Interviewer: A lone histidine sits among the charged and hydrophobic side chains of a mostly helical site on our target, a DUF6429 domain-containing protein from Pseudomonadota. The binder is an antibody Fv.

The target sequence is: MEYDDKLIENAVLALLATFSSDKGNAWKGFDFETMNRLHEHGFISNPVNKSKSIWLTTEGLERGKQIADQLFGVRTACNPDT

The starting design is: VH: QVQLQESGPGLVKPSETLSLTCTVSGFSPTTHAVHWVRQAPGKGLEWLGVIFADRKKYYNTPFTSRLTISVDTSKNQFSLKLSSVTAADTAVYYCARPREYALEHWGQGTLVTVSS VL: EIVLTQSPDFQSVTPKEKVTITCRASQSVLTILHWYQQKPDQSPKLLIKHASTLESGIPSRFSGSGSGTDFTLTINSLEAEDAATYYCQQAMTYIETFGQGTKLEIK

Computed backbone of the complex, before any changes:
Amino acid sequence: MEYDDKLIENAVLALLATFSSDKGNAWKGFDFETMNRLHEHGFISNPVNKSKSIWLTTEGLERGKQIADQLFGVRTACNPDT
Amino acid sequence: QVQLQESGPGLVKPSETLSLTCTVSGFSPTTHAVHWVRQAPGKGLEWLGVIFADRKKYYNTPFTSRLTISVDTSKNQFSLKLSSVTAADTAVYYCARPREYALEHWGQGTLVTVSS
Amino acid sequence: EIVLTQSPDFQSVTPKEKVTITCRASQSVLTILHWYQQKPDQSPKLLIKHASTLESGIPSRFSGSGSGTDFTLTINSLEAEDAATYYCQQAMTYIETFGQGTKLEIK
């Protein structure tokens, strides 16, 4: 089964944002090509270094949280009469 | 200041190869992707493909057999070649640089006419 | 392939009216949908990115909304200079697509 690499990138960005601390610090825990592409898009700091973490940019944090809300957000049942 | 400028032959004969360049400044081909988009006269925008800084390429499905996108980082130039052209390939061709998945910066476009 | 269908294809409008343009995706694009404006003989210009984020330098009369499959571009008080063709674009997948366009003309 083949997957679209951009859908994978979106999921990774969402997870980085979800588990970030200190307003955008997150561990490098994902495939290098995926992380590098997120950097190219402007969502994270350059992952090519010896640090075990990266920073989400302001835009990366905002987009990552937005995607996380869409993919993982808790939904309240839409029937208020129950 | 980010700038992109397309250049090409203006006129191409049917069955030949259309070749275009996109010269960029204000950013490096080693750090940013470039997309190609075209627009036939009086028609809408059609996405053609992208080349990323790591040289990975994605082409719109109808063009996978005819389209080649490349980059020469030493010249700050992206290139597009479209083989076996027909009148349907007459269009204004644009290159554009994305940010956050959106095409933030566009070239002026260059018209290519396919005619005998 | 993700198909984007805009509505309407064409609209003739009076200045100062509110204009609404819709874009419907054949499958969810989350919020990864962008709007462009194109005036005659000009390159497209990014207006709104990620469904609702106004690009720097774009007048506040433009706004965008939606998520998933249904998106809207609104011009709250149309000005004469807003006569143009408007396109939505999805970048959810690496093969990106544009809507067919909506042309706005001034009455």
């Amino acid at each position: 089964m083949e997957y679209d690499d951009k859908l994978i990138e979106n999921a990774v960005l969402a997870l980085l944002a979800t588990f970030s601390s200190d307003k955008g610090n997150a561990w490098k825990g994902f495939d290098f090509e995926t992380m590098n592409r997120l950097h190219e898009h402007g969502f994270i700091s350059n992952p090519v270094n010896k640090s075990k973490s990266i920073w989400l940019t302001t835009e990366g944090l905002e987009r990552g949280k937005q995607i996380a809300d869409q993919l993982f957000g808790v939904r309240t049942a839409c029937n208020p009469d129950t | 200041q980010v700038q992109l400028q397309e250049s090409g032959p203006g006129l191409v004969k049917p069955s030949e190869t259309l070749s275009l360049t996109c010269t960029v400044s204000g950013f490096s081909p080693t750090t940013h992707a470039v997309h190609w988009v075209r627009q036939a006269p009086g028609k809408g925008l059609e996405w053609l493909g992208v080349i990323f800084a790591d040289r990975k390429k994605y082409y719109n499905t109808p063009f996978t057999s005819r389209l080649t996108i490349s980059v020469d980082t030493s010249k700050n130039q992206f290139s597009l070649k479209l083989s076996s052209v027909t009148a349907a390939d007459t269009a204004v061709y644009y290159c554009a640089r994305p940010r956050e998945y959106a095409l933030e910066h566009w070239g002026q476009g260059t018209l290519v006419t396919v005619s005998s | 392939e993700i198909v984007l269908t805009q509505s309407p294809d064409f609209q003739s409008v009076t200045p100062k009216e509110k204009v609404t343009i819709t874009c419907r995706a054949s499958q969810s694009v989350l919020t990864i949908l962008h709007w462009y404006q194109q005036k005659p003989d000009q390159s497209p210009k990014l207006l709104i990115k990620h469904a609702s984020t106004l690009e720097s330098g774009i007048p506040s009369r433009f706004s965008g909304s939606g998520s998933g499959t249904d998106f809207t571009l609104t011009i709250n008080s149309l000005e004469a200079e807003d006569a143009a063709t408007y396109y939505c674009q999805q970048a959810m997948t690496y093969i990106e697509t544009f809507g067919q366009g909506t042309k706005l003309e001034i009455k």

How should we read the comparisons?

Designer: Every structure and outcome here comes from prediction, not measurement. Each trial is compared with the baseline, the best design so far. Binder residues are marked HC for heavy chain or LC for light chain, and unmarked residues are the target's. Numbering runs sequentially along each chain.

Interviewer: What happens with HC Asp54→Ser, in CDR-H2?

Designer: Predicted binding is essentially unchanged. The aspartate forms a salt bridge with Arg37, whereas serine only grazes Glu40. That bridge seems dispensable here, but with nothing gained, the starting design remains the baseline.

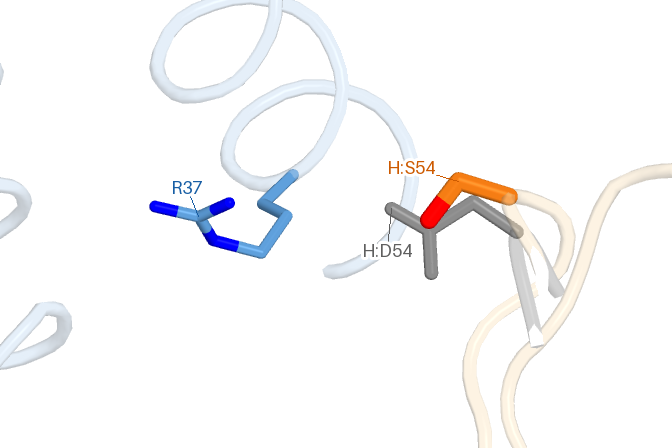
HC Asp54→Ser beside target Arg37, with the old side chain gray, the new one orange and target residues blue. Throughout, dashed lines are the polar contacts of just the one model drawn; a bond that most other predictions lack is treated as absent in the text.

Interviewer: And HC Tyr58→Glu, in the same loop?

Designer: It comes out level in the prediction and is not kept. Tyrosine hydrogen-bonds to Asp5, while glutamate finds no lasting partner. Either that bond matters little or changes elsewhere offset it, such as a new salt bridge from HC Glu100 to Arg63.

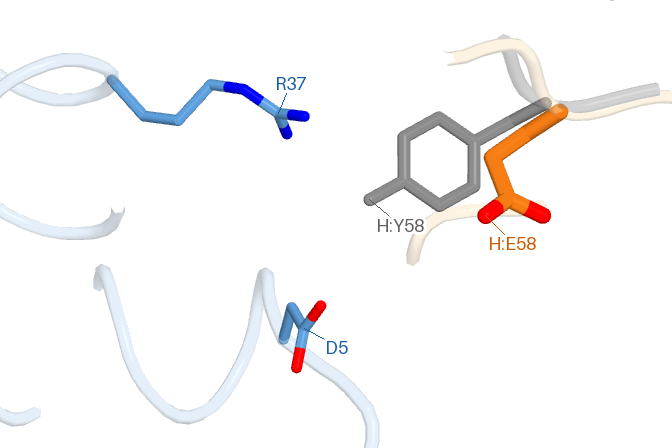
HC Tyr58→Glu with target Asp5 and Arg37.

Interviewer: What about LC Tyr94→Ser, in CDR-L3?

Designer: Computed binding goes up sharply, and this becomes the baseline. Tyrosine lies against Asp5, Lys6 and Glu9 and hydrogen-bonds to Glu9 and Arg37. Serine gives those up, keeps the backbone hydrogen bond to Asp4, and adds bonds to Asp4 and the backbone of Lys6.

Nearby, HC Tyr101 switches its hydrogen bond from Asn10 to Glu9, and the LC Met92 backbone bonds to Asn10. The rigid ring may fit poorly at the start of this target helix, where a short hydroxyl side chain can reach the backbone.

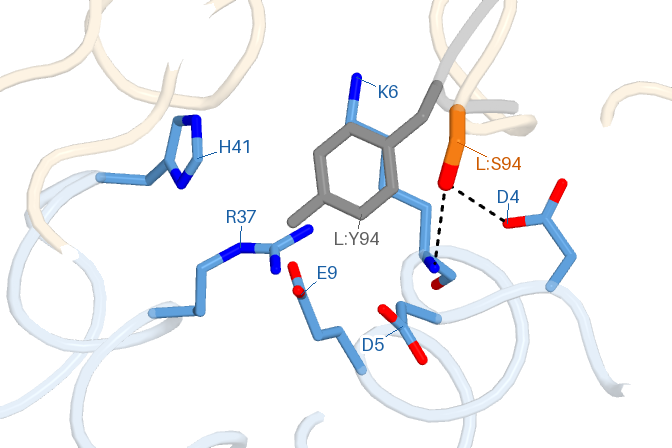
LC Tyr94→Ser with target Asp4, Asp5, Lys6, Glu9 and Arg37.

Interviewer: How does HC Phe52→Tyr fare in CDR-H2?

Designer: Computed binding holds steady, so phenylalanine stays. Both rings rest against Arg37, but tyrosine loses the contact with His41, the site's histidine, and its hydroxyl gains no hydrogen bond to the target.

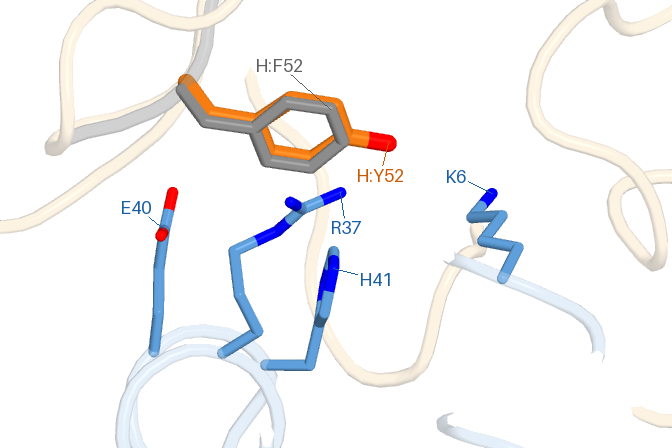
HC Phe52→Tyr with target Lys6, Arg37, Glu40 and His41.

Interviewer: And LC Thr31→Gly, in CDR-L1?

Designer: It is expected neither to help nor to hurt, and the baseline stands. Threonine leans on Gln70, while glycine just brushes Gln66. LC Leu30 also loses Gln70, and HC Glu100 and LC Thr53 lose interactions with Arg63, which suggests some slack in these contacts.

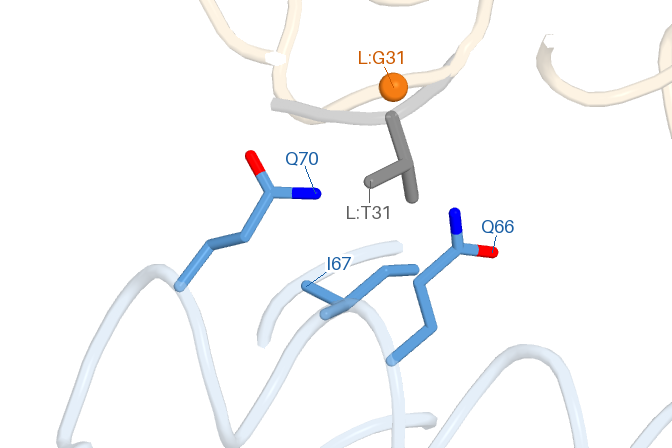
LC Thr31→Gly with target Gln66, Ile67 and Gln70.

Interviewer: What does HC Ala53→Ser do in CDR-H2?

Designer: Predicted binding is about the same, so alanine stays. Its methyl group hardly reaches Glu40, whereas serine hydrogen-bonds to it. A new polar bond may only repay the cost of stripping water from both partners.

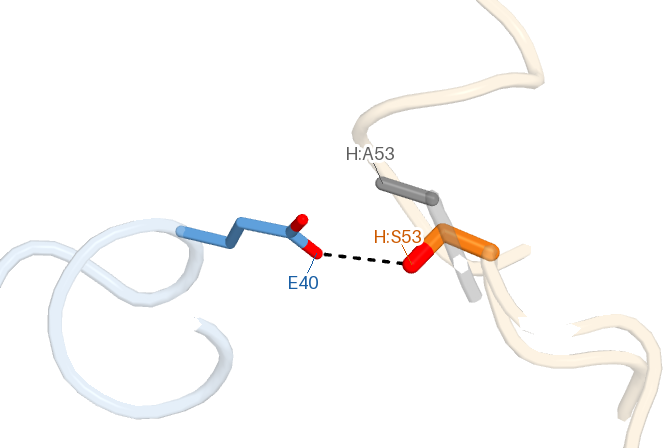
HC Ala53→Ser with target Glu40.

Interviewer: What about HC Tyr58→Phe?

Designer: The prediction is a tie, and the swap is left out. Removing the hydroxyl ends the hydrogen bond to Asp5 and leaves only a glancing contact. As with glutamate at this position, the bond appears to count for little.

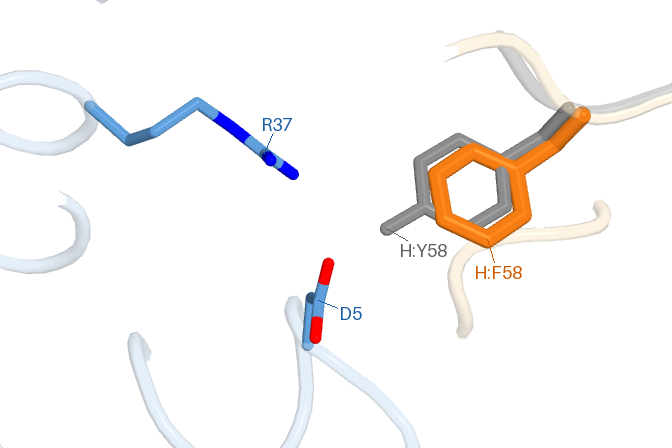
HC Tyr58→Phe with target Asp5 and Arg37.

Interviewer: And HC Tyr101→Trp, in CDR-H3?

Designer: This swap is predicted to improve binding, and it joins the baseline. Tyrosine sits against Lys6, His41 and Phe43 and hydrogen-bonds to Glu9. Tryptophan keeps those three neighbours, trades the bond for packing against Glu9, and reaches Asn10, Leu13, Leu38 and Ile67. The larger ring probably fills a partly hydrophobic pocket between the helices more completely.

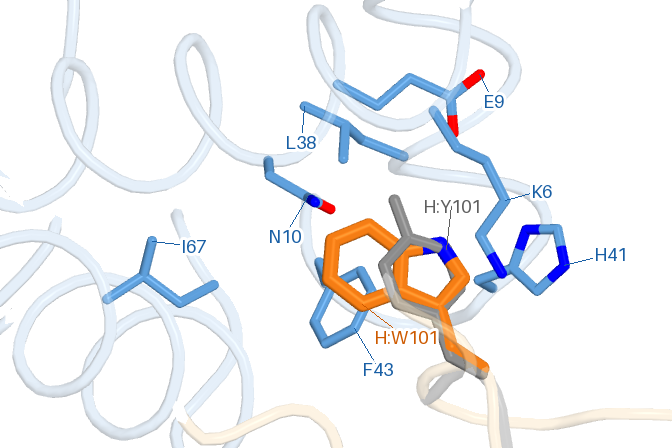
HC Tyr101→Trp with target Lys6, Glu9, Asn10, Leu38, His41, Phe43 and Ile67.

Interviewer: What comes of pairing HC Asp54→Asn with LC Leu30→Gly, in CDR-L1?

Designer: Computed binding goes down steeply, and neither is kept. Asparagine loses the salt bridge to Arg37, and glycine gives up leucine's packing against Gln70 and Leu71. Other binder residues lose interactions with Glu40, His41 and Arg63. Since serine at HC 54 is tolerated on an earlier baseline, the missing leucine is the likelier cause, though this trial cannot separate them.

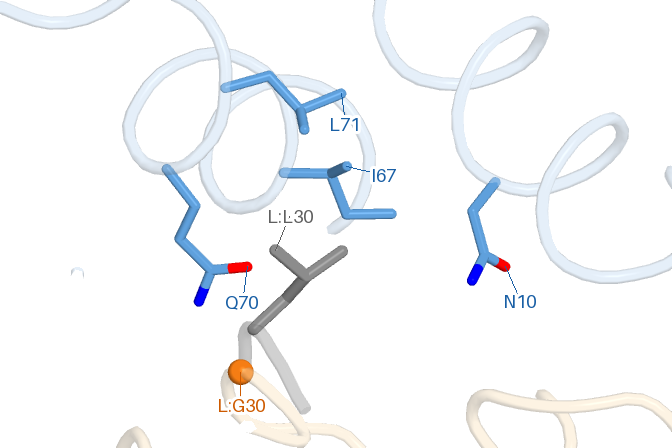
LC Leu30→Gly with target Asn10, Ile67, Gln70 and Leu71.

Interviewer: And LC Leu30→Phe alone?

Designer: It comes out far behind in the prediction, so leucine stays. Phenylalanine still meets Gln70 and Leu71 and adds Ile67. Across the interface, however, HC Phe52 loses His41, HC Ala53 loses its backbone bond to Glu40, and HC Glu100 loses its bridge to Arg63. The ring may shift how the whole Fv sits, suggesting that shape matters here as well as hydrophobicity.

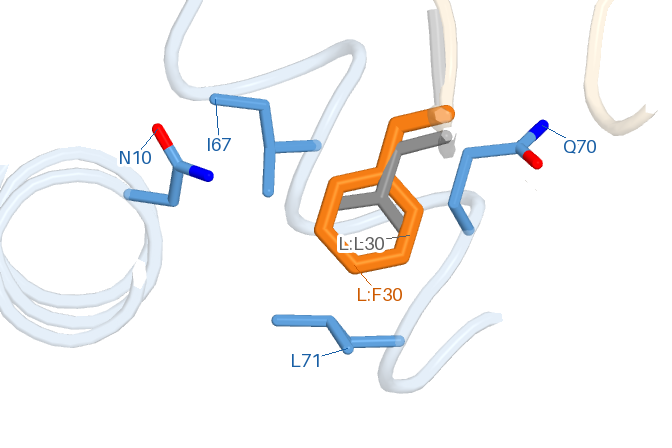
LC Leu30→Phe with target Asn10, Ile67, Gln70 and Leu71.

Interviewer: How about HC Glu100→Asp, in CDR-H3, together with LC Leu30→Ser?

Designer: Predicted binding is greatly reduced, and the baseline stands. Aspartate preserves the backbone bond to His41, the packing against Phe43 and Glu59, and the bridge to Arg63. Serine loses Leu71 and scarcely reaches Gln70, while nearby LC Ile32 comes away from Asn10 and Ile67. That points toward the loss of leucine again, though the swaps are not isolated.

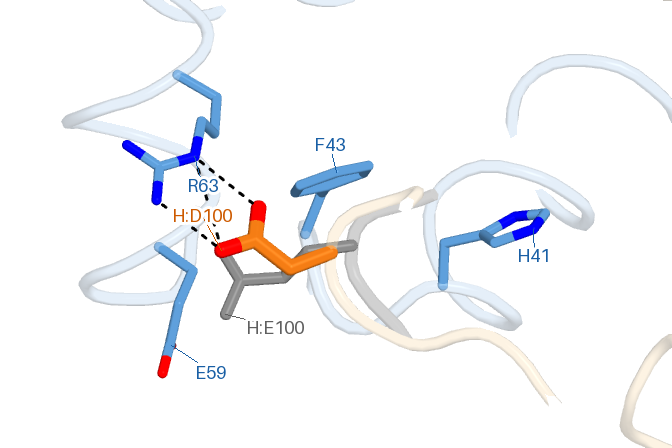
HC Glu100→Asp with target His41, Phe43, Glu59 and Arg63.

Interviewer: What does HC Glu100→Ile do by itself?

Designer: Computed binding hardly moves, and glutamate is retained. Isoleucine keeps the backbone-to-backbone bond with His41 and still lies against Phe43 and Glu59. It removes both an attraction to Arg63 and a repulsion from Glu59, which may cancel. The backbone bond and packing seem to matter more than the charge.

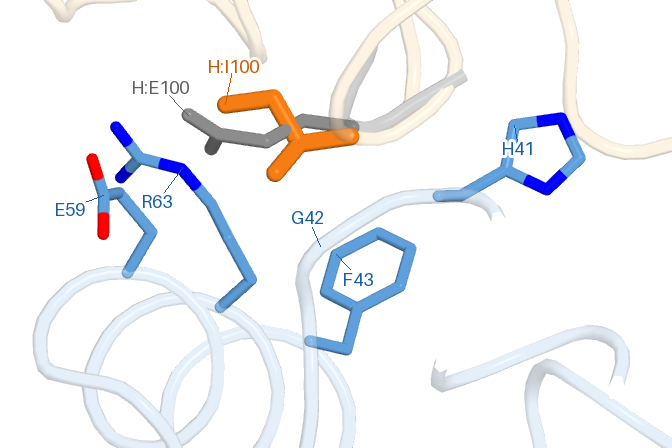
HC Glu100→Ile with target His41, Gly42, Phe43, Glu59 and Arg63.

Interviewer: And HC Lys56→Tyr, in CDR-H2, with HC Trp101→Asn?

Designer: The pair is predicted to impair binding severely and is dropped. In the baseline, the lysine forms a salt bridge with Asp5 and the tryptophan fills its pocket. The variant cannot be placed reliably on the target, so its contacts are unknown. A small polar asparagine would plausibly leave the pocket underfilled, but the other swap may contribute.

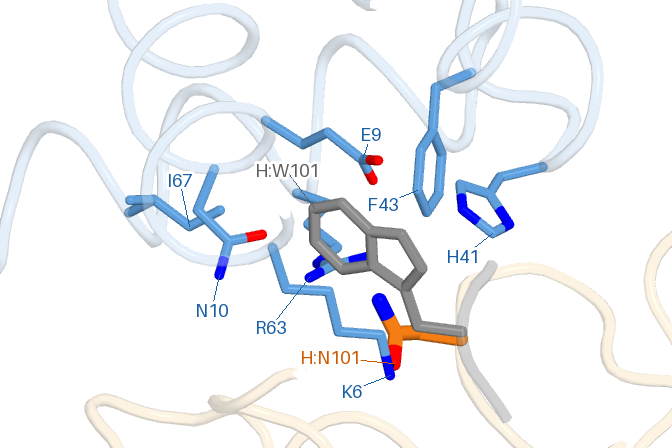
HC Trp101→Asn with target Lys6, Glu9, Asn10, His41, Phe43 and Ile67.

Interviewer: What about HC Phe52→Gln with HC Tyr58→Lys?

Designer: Together they come out ahead in the prediction, and both enter the baseline. Glutamine stays against Arg37 but leaves His41, and lysine gives up Asp5 without settling on another partner. Elsewhere, HC His32 meets Glu40 and HC Trp101 hydrogen-bonds to Glu9, although the tryptophan loses Leu38 and HC Ala53 loses its bond to Glu40. These contacts do not clearly explain the gain, and neither swap can take the credit alone.

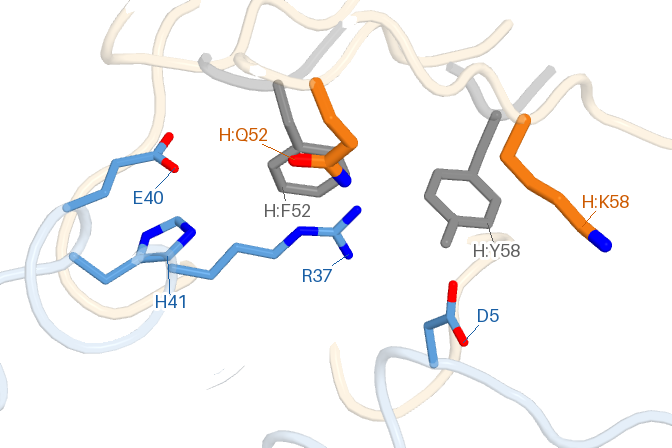
HC Phe52→Gln and HC Tyr58→Lys with target Asp5, Arg37, Glu40 and His41.

Interviewer: How does HC Thr31→Val fare in CDR-H1?

Designer: Predicted binding is effectively unchanged, so threonine stays. The two side chains are similar in shape and both merely skim Glu40, so there is probably little to gain or lose.

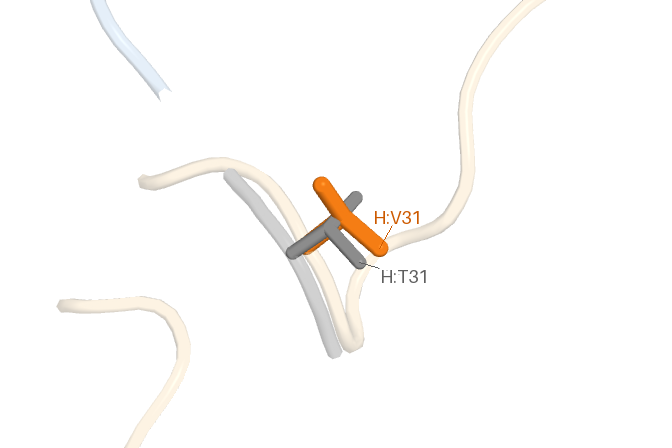
HC Thr31→Val, with no target residue near enough to be drawn.

Interviewer: And LC Thr31→Ile with LC Ser94→Arg?

Designer: They come out even with the baseline in the prediction and are not adopted. Isoleucine keeps Gln66 and exchanges Gln70 for Arg63 and Ile67. Arginine keeps the backbone bond to Asp4, loses serine's side-chain bond there, and gains salt bridges to Glu2 and Asp5 plus a bond to the Tyr3 backbone. HC Trp101 loses Lys6.

The swaps could offset each other. Still, a long, flexible residue appears to fit at LC 94, so tyrosine's drawback is more likely its rigid shape than size alone.

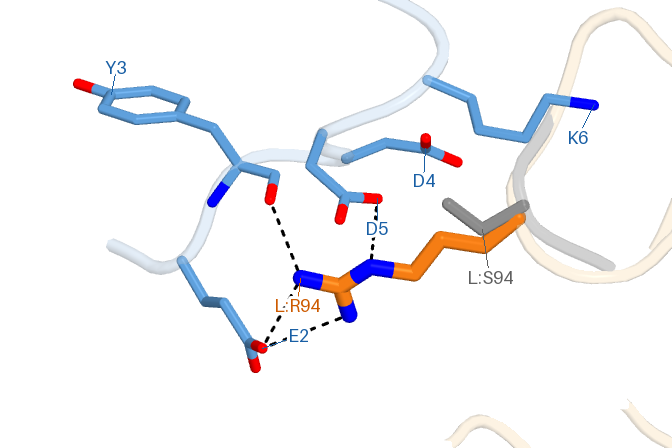
LC Ser94→Arg with target Glu2, Tyr3, Asp4, Asp5 and Lys6.

Interviewer: Which design is best overall?

Designer: The one carrying LC Tyr94→Ser, HC Tyr101→Trp, HC Phe52→Gln and HC Tyr58→Lys. It comes out far ahead of the start in the prediction, with a confidently modelled interface.

Its sequence is: VH: QVQLQESGPGLVKPSETLSLTCTVSGFSPTTHAVHWVRQAPGKGLEWLGVIQADRKKKYNTPFTSRLTISVDTSKNQFSLKLSSVTAADTAVYYCARPREWALEHWGQGTLVTVSS VL: EIVLTQSPDFQSVTPKEKVTITCRASQSVLTILHWYQQKPDQSPKLLIKHASTLESGIPSRFSGSGSGTDFTLTINSLEAEDAATYYCQQAMTSIETFGQGTKLEIK

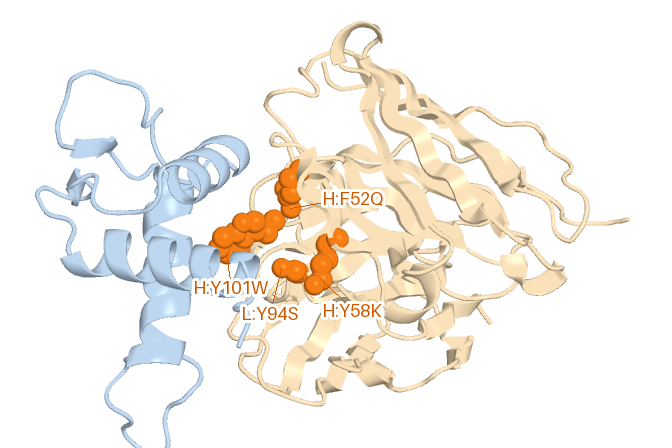
The whole final complex, with the target pale blue, the binder pale orange and side chains that differ from the start as orange spheres.

Interviewer: So what does this target want from a binder?

Designer: The predictions favor three side chains above all. One is a large aromatic at HC 101, with tryptophan preferred in the pocket lined by Leu13, His41, Phe43 and Ile67. Another is leucine at LC 30, against Gln70 and Leu71. The third is a residue at LC 94 that can hydrogen-bond around Asp4, such as serine or possibly arginine.

Around these, the modelled interface uses backbone bonds from HC Ala33 to Glu40 and from HC 100 to His41, plus a salt bridge from LC Glu96 to Lys6. Glutamine at HC 52 and lysine at HC 58 are favored as a pair, while individual polar side-chain contacts from HC 53, 54, 58 and 100 appear to matter little.

The predictions argue against tyrosine at LC 94 and phenylalanine at LC 30. On the weaker evidence of paired swaps, they also argue against shrinking LC 30 or HC 101.